A nanobody against a Dyadobacter nucleotidyltransferase domain

The starting design is a 112-residue nanobody (VHH) set against a nucleotidyltransferase domain-containing protein from Dyadobacter, of which the sequence here may be a single domain. All structures and effects on binding come from computational prediction, not from experiment.

Target: MSNRKIPESVARLTEDFITHVDKLHGERLDKVILYGSYARGEERIDSDVDYLVILNDDEIRTFKEISNLSPVTFELSIQYSVSVSAIPVSKSKFMQEWSPLYHNVRNEGIVI

Starting design: EVQLVESGGGLVQAGGSLRLSCVASGITISSASLAWYRQPPGNERDWVATIDGGETFYADSVKGRFTVSRDNAKNTLYLQMNSLEPEDTATYYCWDWDNDIWGQGTLVTVSS

Numbering runs sequentially along each chain and follows no antibody scheme. The binder's W97, in CDR3, lies among target D30, K31 and I54, which belong to strands, and K91, F94 and M95, which are helical. It hydrogen-bonds to D30 and, through its backbone, to K31. Also in CDR3, W95 rests on target M1, D98 sits near target D30, and D100 meets target V111. In CDR1, S33 hydrogen-bonds to target K91, and in CDR2, F57 covers target M95 and Q96. Framework residues Y37, E44, W47 and W102 between them engage target M1, R4, R106 and N107.

Each variant is made from, and compared with, the working design, meaning the most favorable one up to that point.

(1) Introducing W95F and D98Y brings a large decline in predicted binding. The variant cannot be placed reliably on the target, so its contacts are unknown. The first replacement shrinks the ring that rested on target M1, while the second removes a potential repulsion from target D30 but adds considerable bulk. Either could be responsible, and neither is kept.

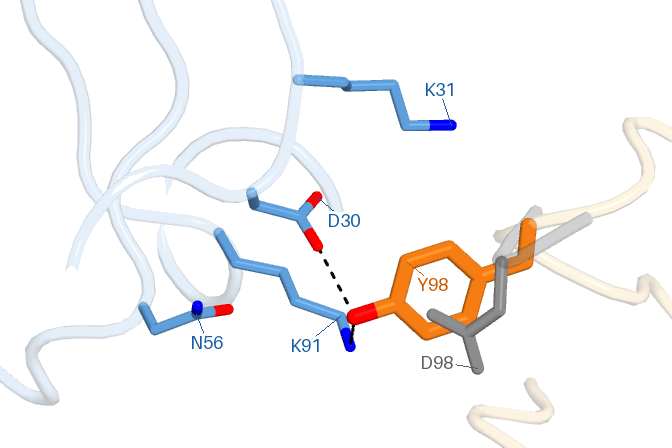
Close-up of D98Y with target D30, K31, N56 and K91, showing the old side chain in gray, the new one in orange and target residues in blue. The close-ups each come from a single predicted structure, whose polar contacts are dashed; the text counts only contacts that most of the models share.

(2) For S33T, the prediction is that binding goes up. Threonine keeps the hydrogen bond that serine made to target K91 and now also lies against that lysine. Its extra methyl group probably adds nonpolar contact without sacrificing the hydroxyl. T33 enters the working design.

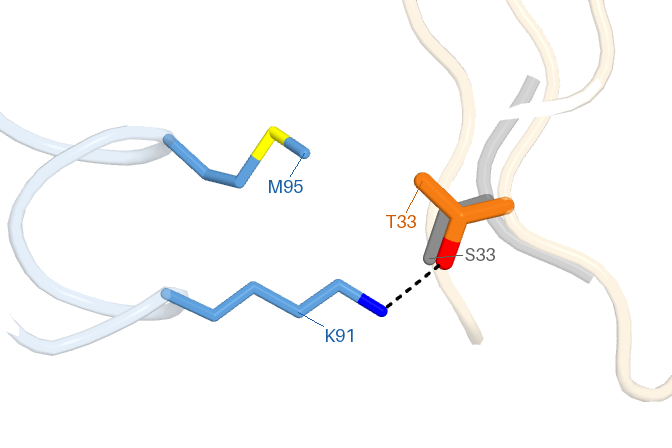
S33T beside target K91 and M95.

(3) Set against the working design, T33S with W97F is predicted to bind far worse. No dependable complex emerges. Serine gives up the added contact with target K91, and phenylalanine lacks the ring NH with which tryptophan can bond to target D30. Since the starting design docks with serine at 33, suspicion falls on W97F, though this pair cannot establish it. Both are discarded.

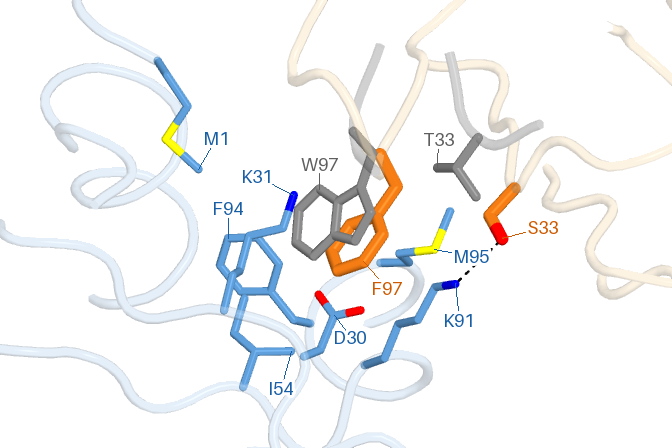
W97F and T33S with target D30, K31, I54, K91, F94 and M95.

(4) With F57I and W97D, the binder is expected to hold the target much more loosely. Its position becomes uncertain. Isoleucine removes the ring that covered target M95 and Q96, and aspartate puts a short, charged group where tryptophan met target I54, F94 and the acidic D30. Lost surface and charge repulsion are both plausible causes, and the pair is dropped.

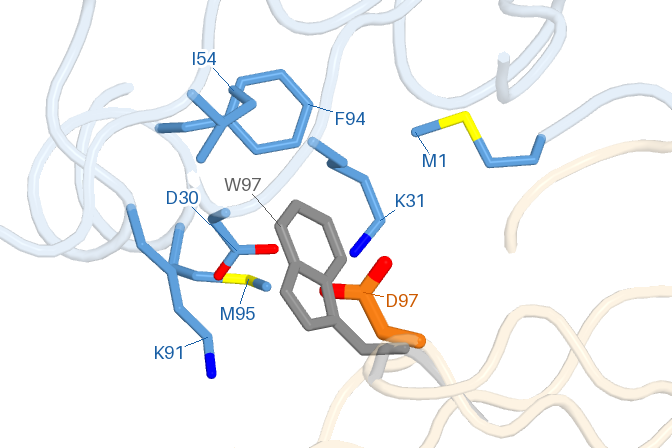
W97D, laid onto the earlier design's pose, with target D30, K31, I54, F94 and M95.

(5) The binder is altered by T33I, and its predicted grip loosens. Isoleucine still lies against target K91 and reaches target M95 as well, but the hydrogen bond to the lysine is gone. The extra greasy contact apparently does not repay the loss of the hydroxyl that serine and threonine share. T33 stays.

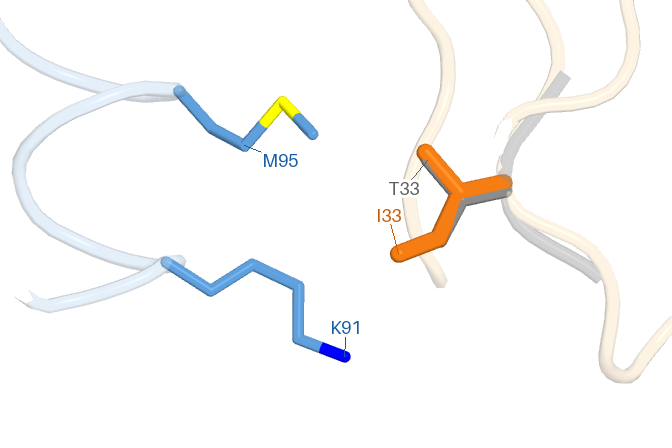
T33I next to target K91 and M95.

(6) In terms of predicted binding, the F57A variant is impaired. Phenylalanine lay across target M95 and Q96, whereas alanine only grazes M95. The binder's E55 gains contact with Q96, but this seems a poor substitute for a broad ring against the helix. F57 is retained.

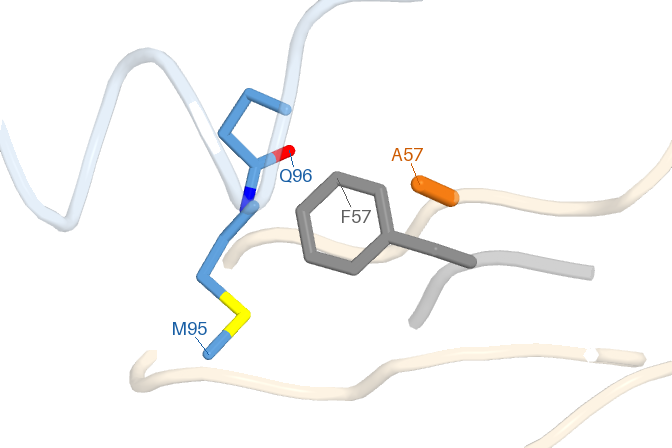
F57A with target M95 and Q96.

(7) Introducing W97F alone produces a steep decline in predicted binding. The model again finds no trustworthy placement, so this replacement is enough to account for variant 3. Phenylalanine is aromatic and could in principle meet target I54, F94 and M95, but it is smaller than tryptophan and has no side-chain donor for target D30. A ring alone appears insufficient, and W97 remains.

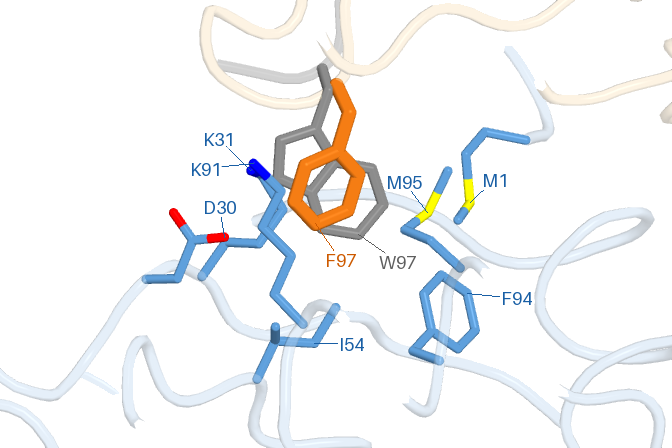
W97F among target D30, K31, I54, K91, F94 and M95.

(8) For W97E, the forecast is that binding falls sharply. No well-defined complex is obtained. Glutamate might seem a match for target K31 and K91, but it would also bring a negative charge toward target D30 and leave the nonpolar I54, F94 and M95 poorly covered. This fits the result for the aspartate-containing variant, and the replacement is rejected.

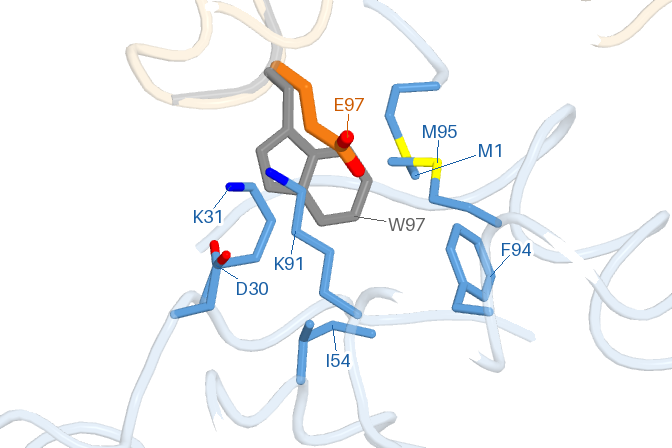
W97E, superimposed on the earlier design's pose, with target D30, K31, I54, K91 and F94.

(9) Relative to the working design, D100R is computed to bind far worse. Aspartate sat against target V111, while the arginine variant has no reliable docking position. A long, positive side chain may be hard to accommodate here, particularly with target K31 nearby, although no contacts are available to confirm that. It is not adopted.

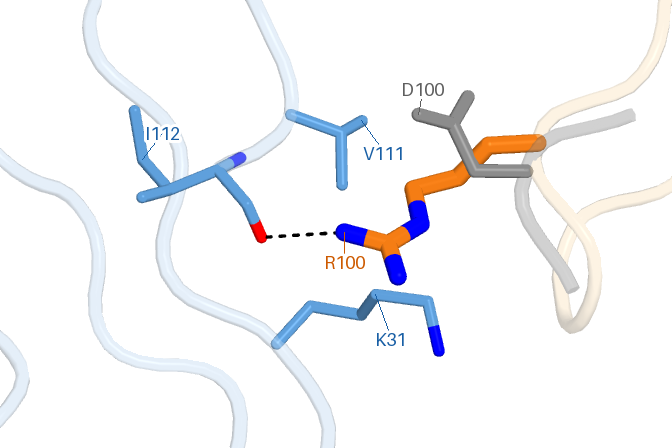
D100R near target K31, V111 and I112.

(10) With D100S, the binder is expected to attach much more weakly. Serine only brushes target K31 and V111, where aspartate made firm contact with the valine. It may simply be too short to fill the space, though so small a change in contacts does not fully explain so large a loss. D100 stays in place.

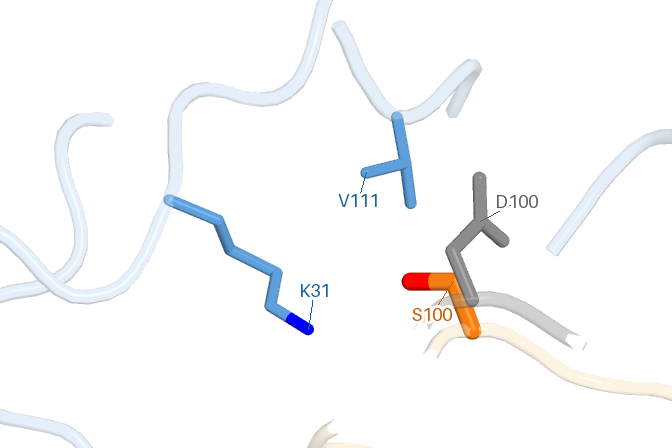
D100S with target K31 and V111.

(11) The binder is altered by T33F and F57D, and its modelled grip is greatly loosened. The complex can no longer be predicted with assurance. Phenylalanine at 33 removes the hydroxyl that bonded to target K91 and may crowd it, while aspartate at 57 exchanges the ring over target M95 and Q96 for a charge. Their shares of the loss cannot be separated, and neither is carried forward.

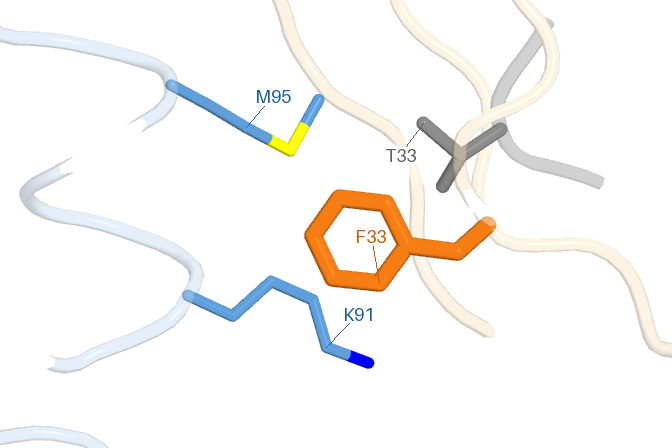
T33F beside target K91 and M95.

(12) As to predicted binding, the W97M variant is severely impaired. It yields no credible arrangement on the target. Methionine is flexible and nonpolar, which might suit target I54, F94 and M95, but it offers neither a flat ring nor a donor for target D30. Hydrophobicity alone seems unable to stand in for tryptophan, which is kept.

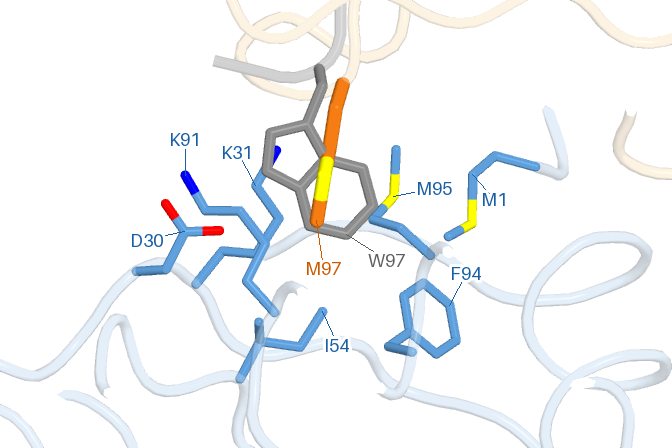
W97M among target D30, K31, I54, K91, F94 and M95.

(13) Introducing W95I and D100V leads to a large drop in predicted binding. The binder's location is left unresolved. Isoleucine takes away the broad ring that rested on target M1, and valine puts a branched, nonpolar group in place of the polar one beside target V111. Both are branched close to the backbone and might also disturb the shape of CDR3. The pair is set aside.

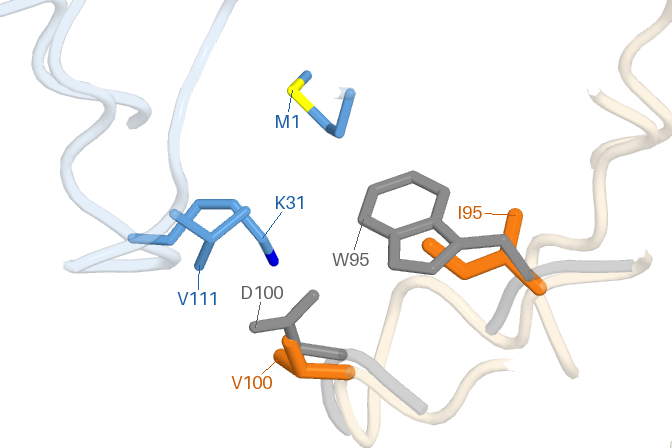
D100V and W95I, laid onto the earlier design's pose, with target M1, K31 and V111.

(14) For D100N, the prediction is that binding rises. Asparagine sits against target V111 just as aspartate did, so the contacts do not explain the gain. One inference is that the site favors this size and shape, which serine and arginine lack, and that a neutral amide is easier to shield from water than a carboxylate. N100 joins T33 in the working design.

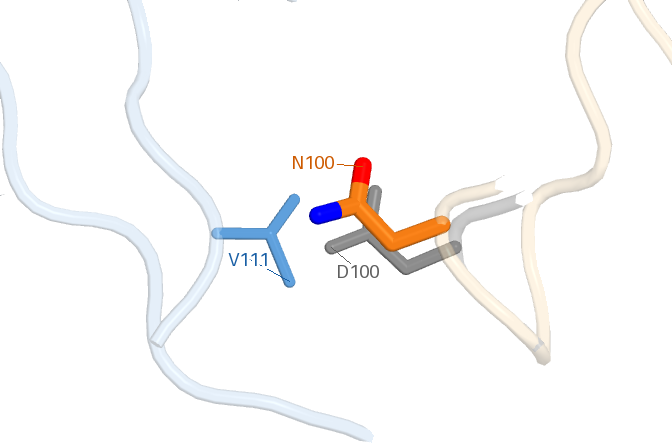
D100N against target V111.

(15) Compared with the working design, D52K with E55D is predicted to bind far worse. In the working design, D52 of CDR2 forms a salt bridge with target K91. Lysine lies against target K91 and M95 but forfeits that attraction, and aspartate at 55 loses the faint touch that glutamate had on target Q96. The binder's T33 gains contact with M95. The charge reversal is the likelier cause, though it is not tested alone, and both replacements are dropped.

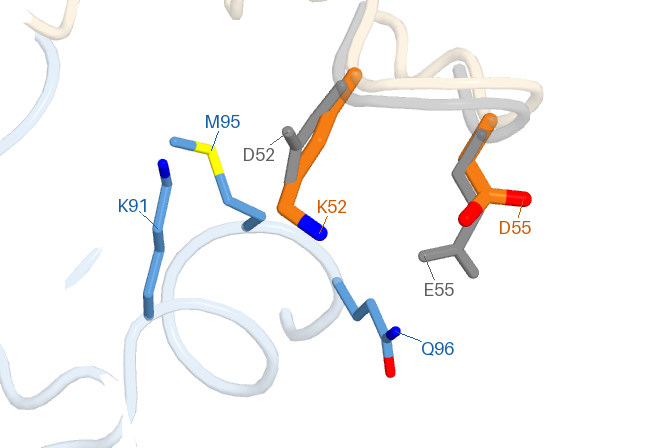
D52K and E55D with target K91, M95 and Q96.

(16) With W97Y and I101R, the binder is expected to hold the target more tightly. Tyrosine reproduces the contacts of tryptophan, including the hydrogen bonds to target D30 and K31. Its hydroxyl plausibly supplies the donor that phenylalanine lacked. Also in CDR3, I101 had no consistent partner, whereas arginine lies against target R4. Their charges are alike, but arginines can stack through their flat ends.

The binder also settles differently. Its Y37 leaves target M1 and the backbone of target R106, bonding instead to the backbone of target M95 while resting against R106, and its T33 reaches M95. The gain cannot be assigned to either replacement, and both enter the working design.

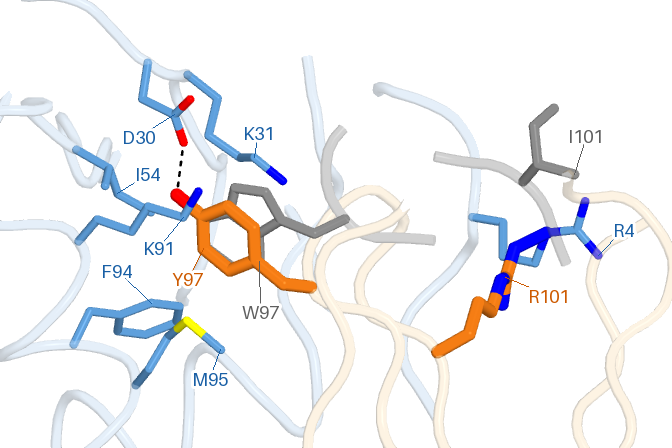
W97Y and I101R with target R4, D30, K31, I54, K91, F94 and M95.

(17) The binder is altered by F57Y and W95G, and its predicted grip is much weakened. No convincing complex is found. In the working design's new orientation, F57 only skims target Q96, while W95 lies against target F94, M95 and R106. Glycine removes that side chain entirely and makes the backbone more flexible, so it is a stronger suspect than the added hydroxyl at 57. Neither is retained.

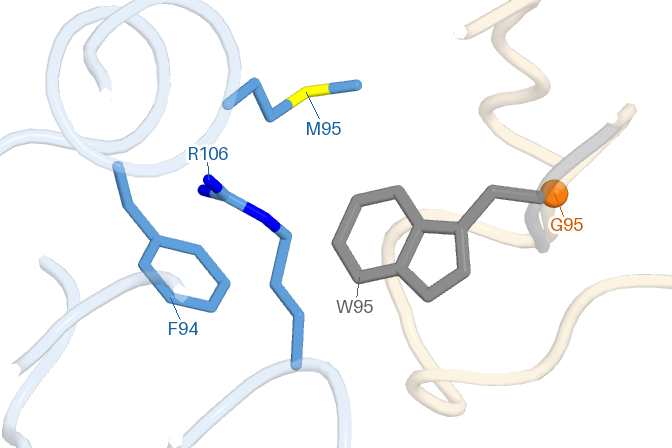
W95G, superimposed on the earlier design's pose, with target F94, M95 and R106.

(18) In terms of modelled binding, the D98S variant is impaired. Both residues make the same backbone hydrogen bond to target K31, so the contacts leave the decline unexplained. Aspartate may help shape CDR3 or be attracted to the target's nearby lysines. D98 stays.

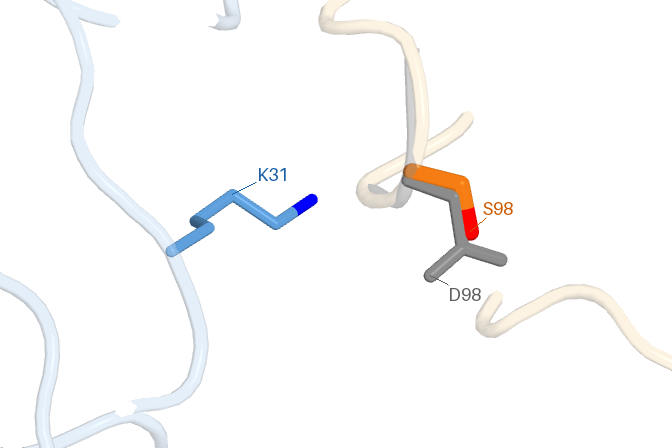
D98S beside target K31.

(19) Introducing Y97W and R101Y brings a large decline in predicted binding. Tryptophan makes the same contacts as tyrosine did at 97, but tyrosine at 101 loses target R4 and finds no lasting partner. The binder moves back toward its earlier orientation: its Y37 returns to target M1 and the backbone of target R106, and both Y37 and T33 let go of target M95. Y97 and R101 together thus appear to support the newer arrangement, although their roles remain unseparated. Both are kept.

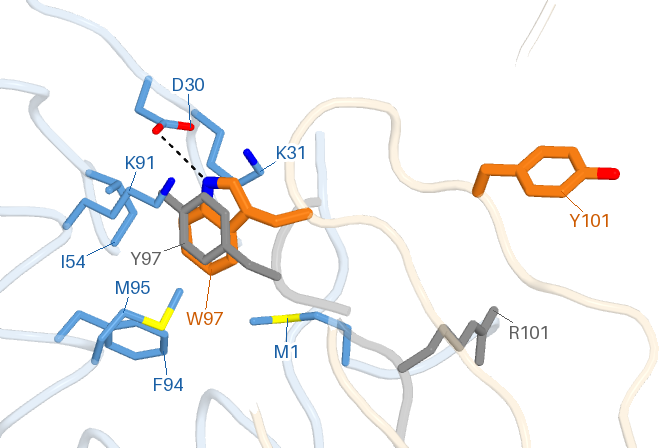
Y97W and R101Y with target M1, D30, K31, I54, K91, F94 and M95.

The best design overall is variant 16, which carries S33T, W97Y, D100N and I101R. It is predicted to bind far better than the starting design, and its interface is modelled with confidence.

Final design: EVQLVESGGGLVQAGGSLRLSCVASGITISSATLAWYRQPPGNERDWVATIDGGETFYADSVKGRFTVSRDNAKNTLYLQMNSLEPEDTATYYCWDYDNNRWGQGTLVTVSS

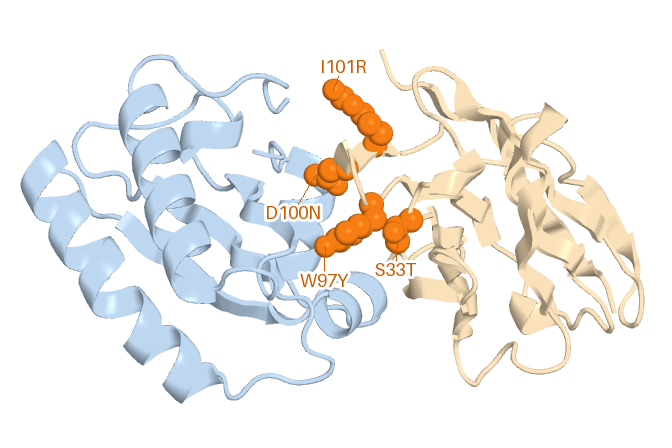
The whole final complex, with the target in pale blue, the binder in pale orange and side chains that differ from the start as orange spheres.

For this target, the predictions favor above all an aromatic side chain that can donate a hydrogen bond at binder position 97, covering target I54, F94 and M95 while bonding to target D30. Tryptophan serves, as does tyrosine alongside R101, which lies against target R4. At target K91, they favor a small hydroxyl-bearing residue at binder position 33, preferably threonine, and a salt bridge from the binder's D52. Asparagine is preferred at binder position 100, where in the final complex it bonds to the backbone of target V105 and G109. Aspartate fares better than serine at 98.

Aromatic residues supply much of the remaining surface. The binder's Y37, W47, W95 and W102 together cover target F94, M95, Q96 and R106, although of these only W95 is varied, and never alone. The ring of the binder's F57 appears to help in the earlier orientation but makes little contact in the final one.

The predictions argue against acidic or purely nonpolar side chains at binder position 97, loss of the hydroxyl at 33, and serine or arginine at 100. On the weaker evidence of paired replacements, they also discourage shrinking W95, reversing the charge at 52, and giving up Y97 and R101 together.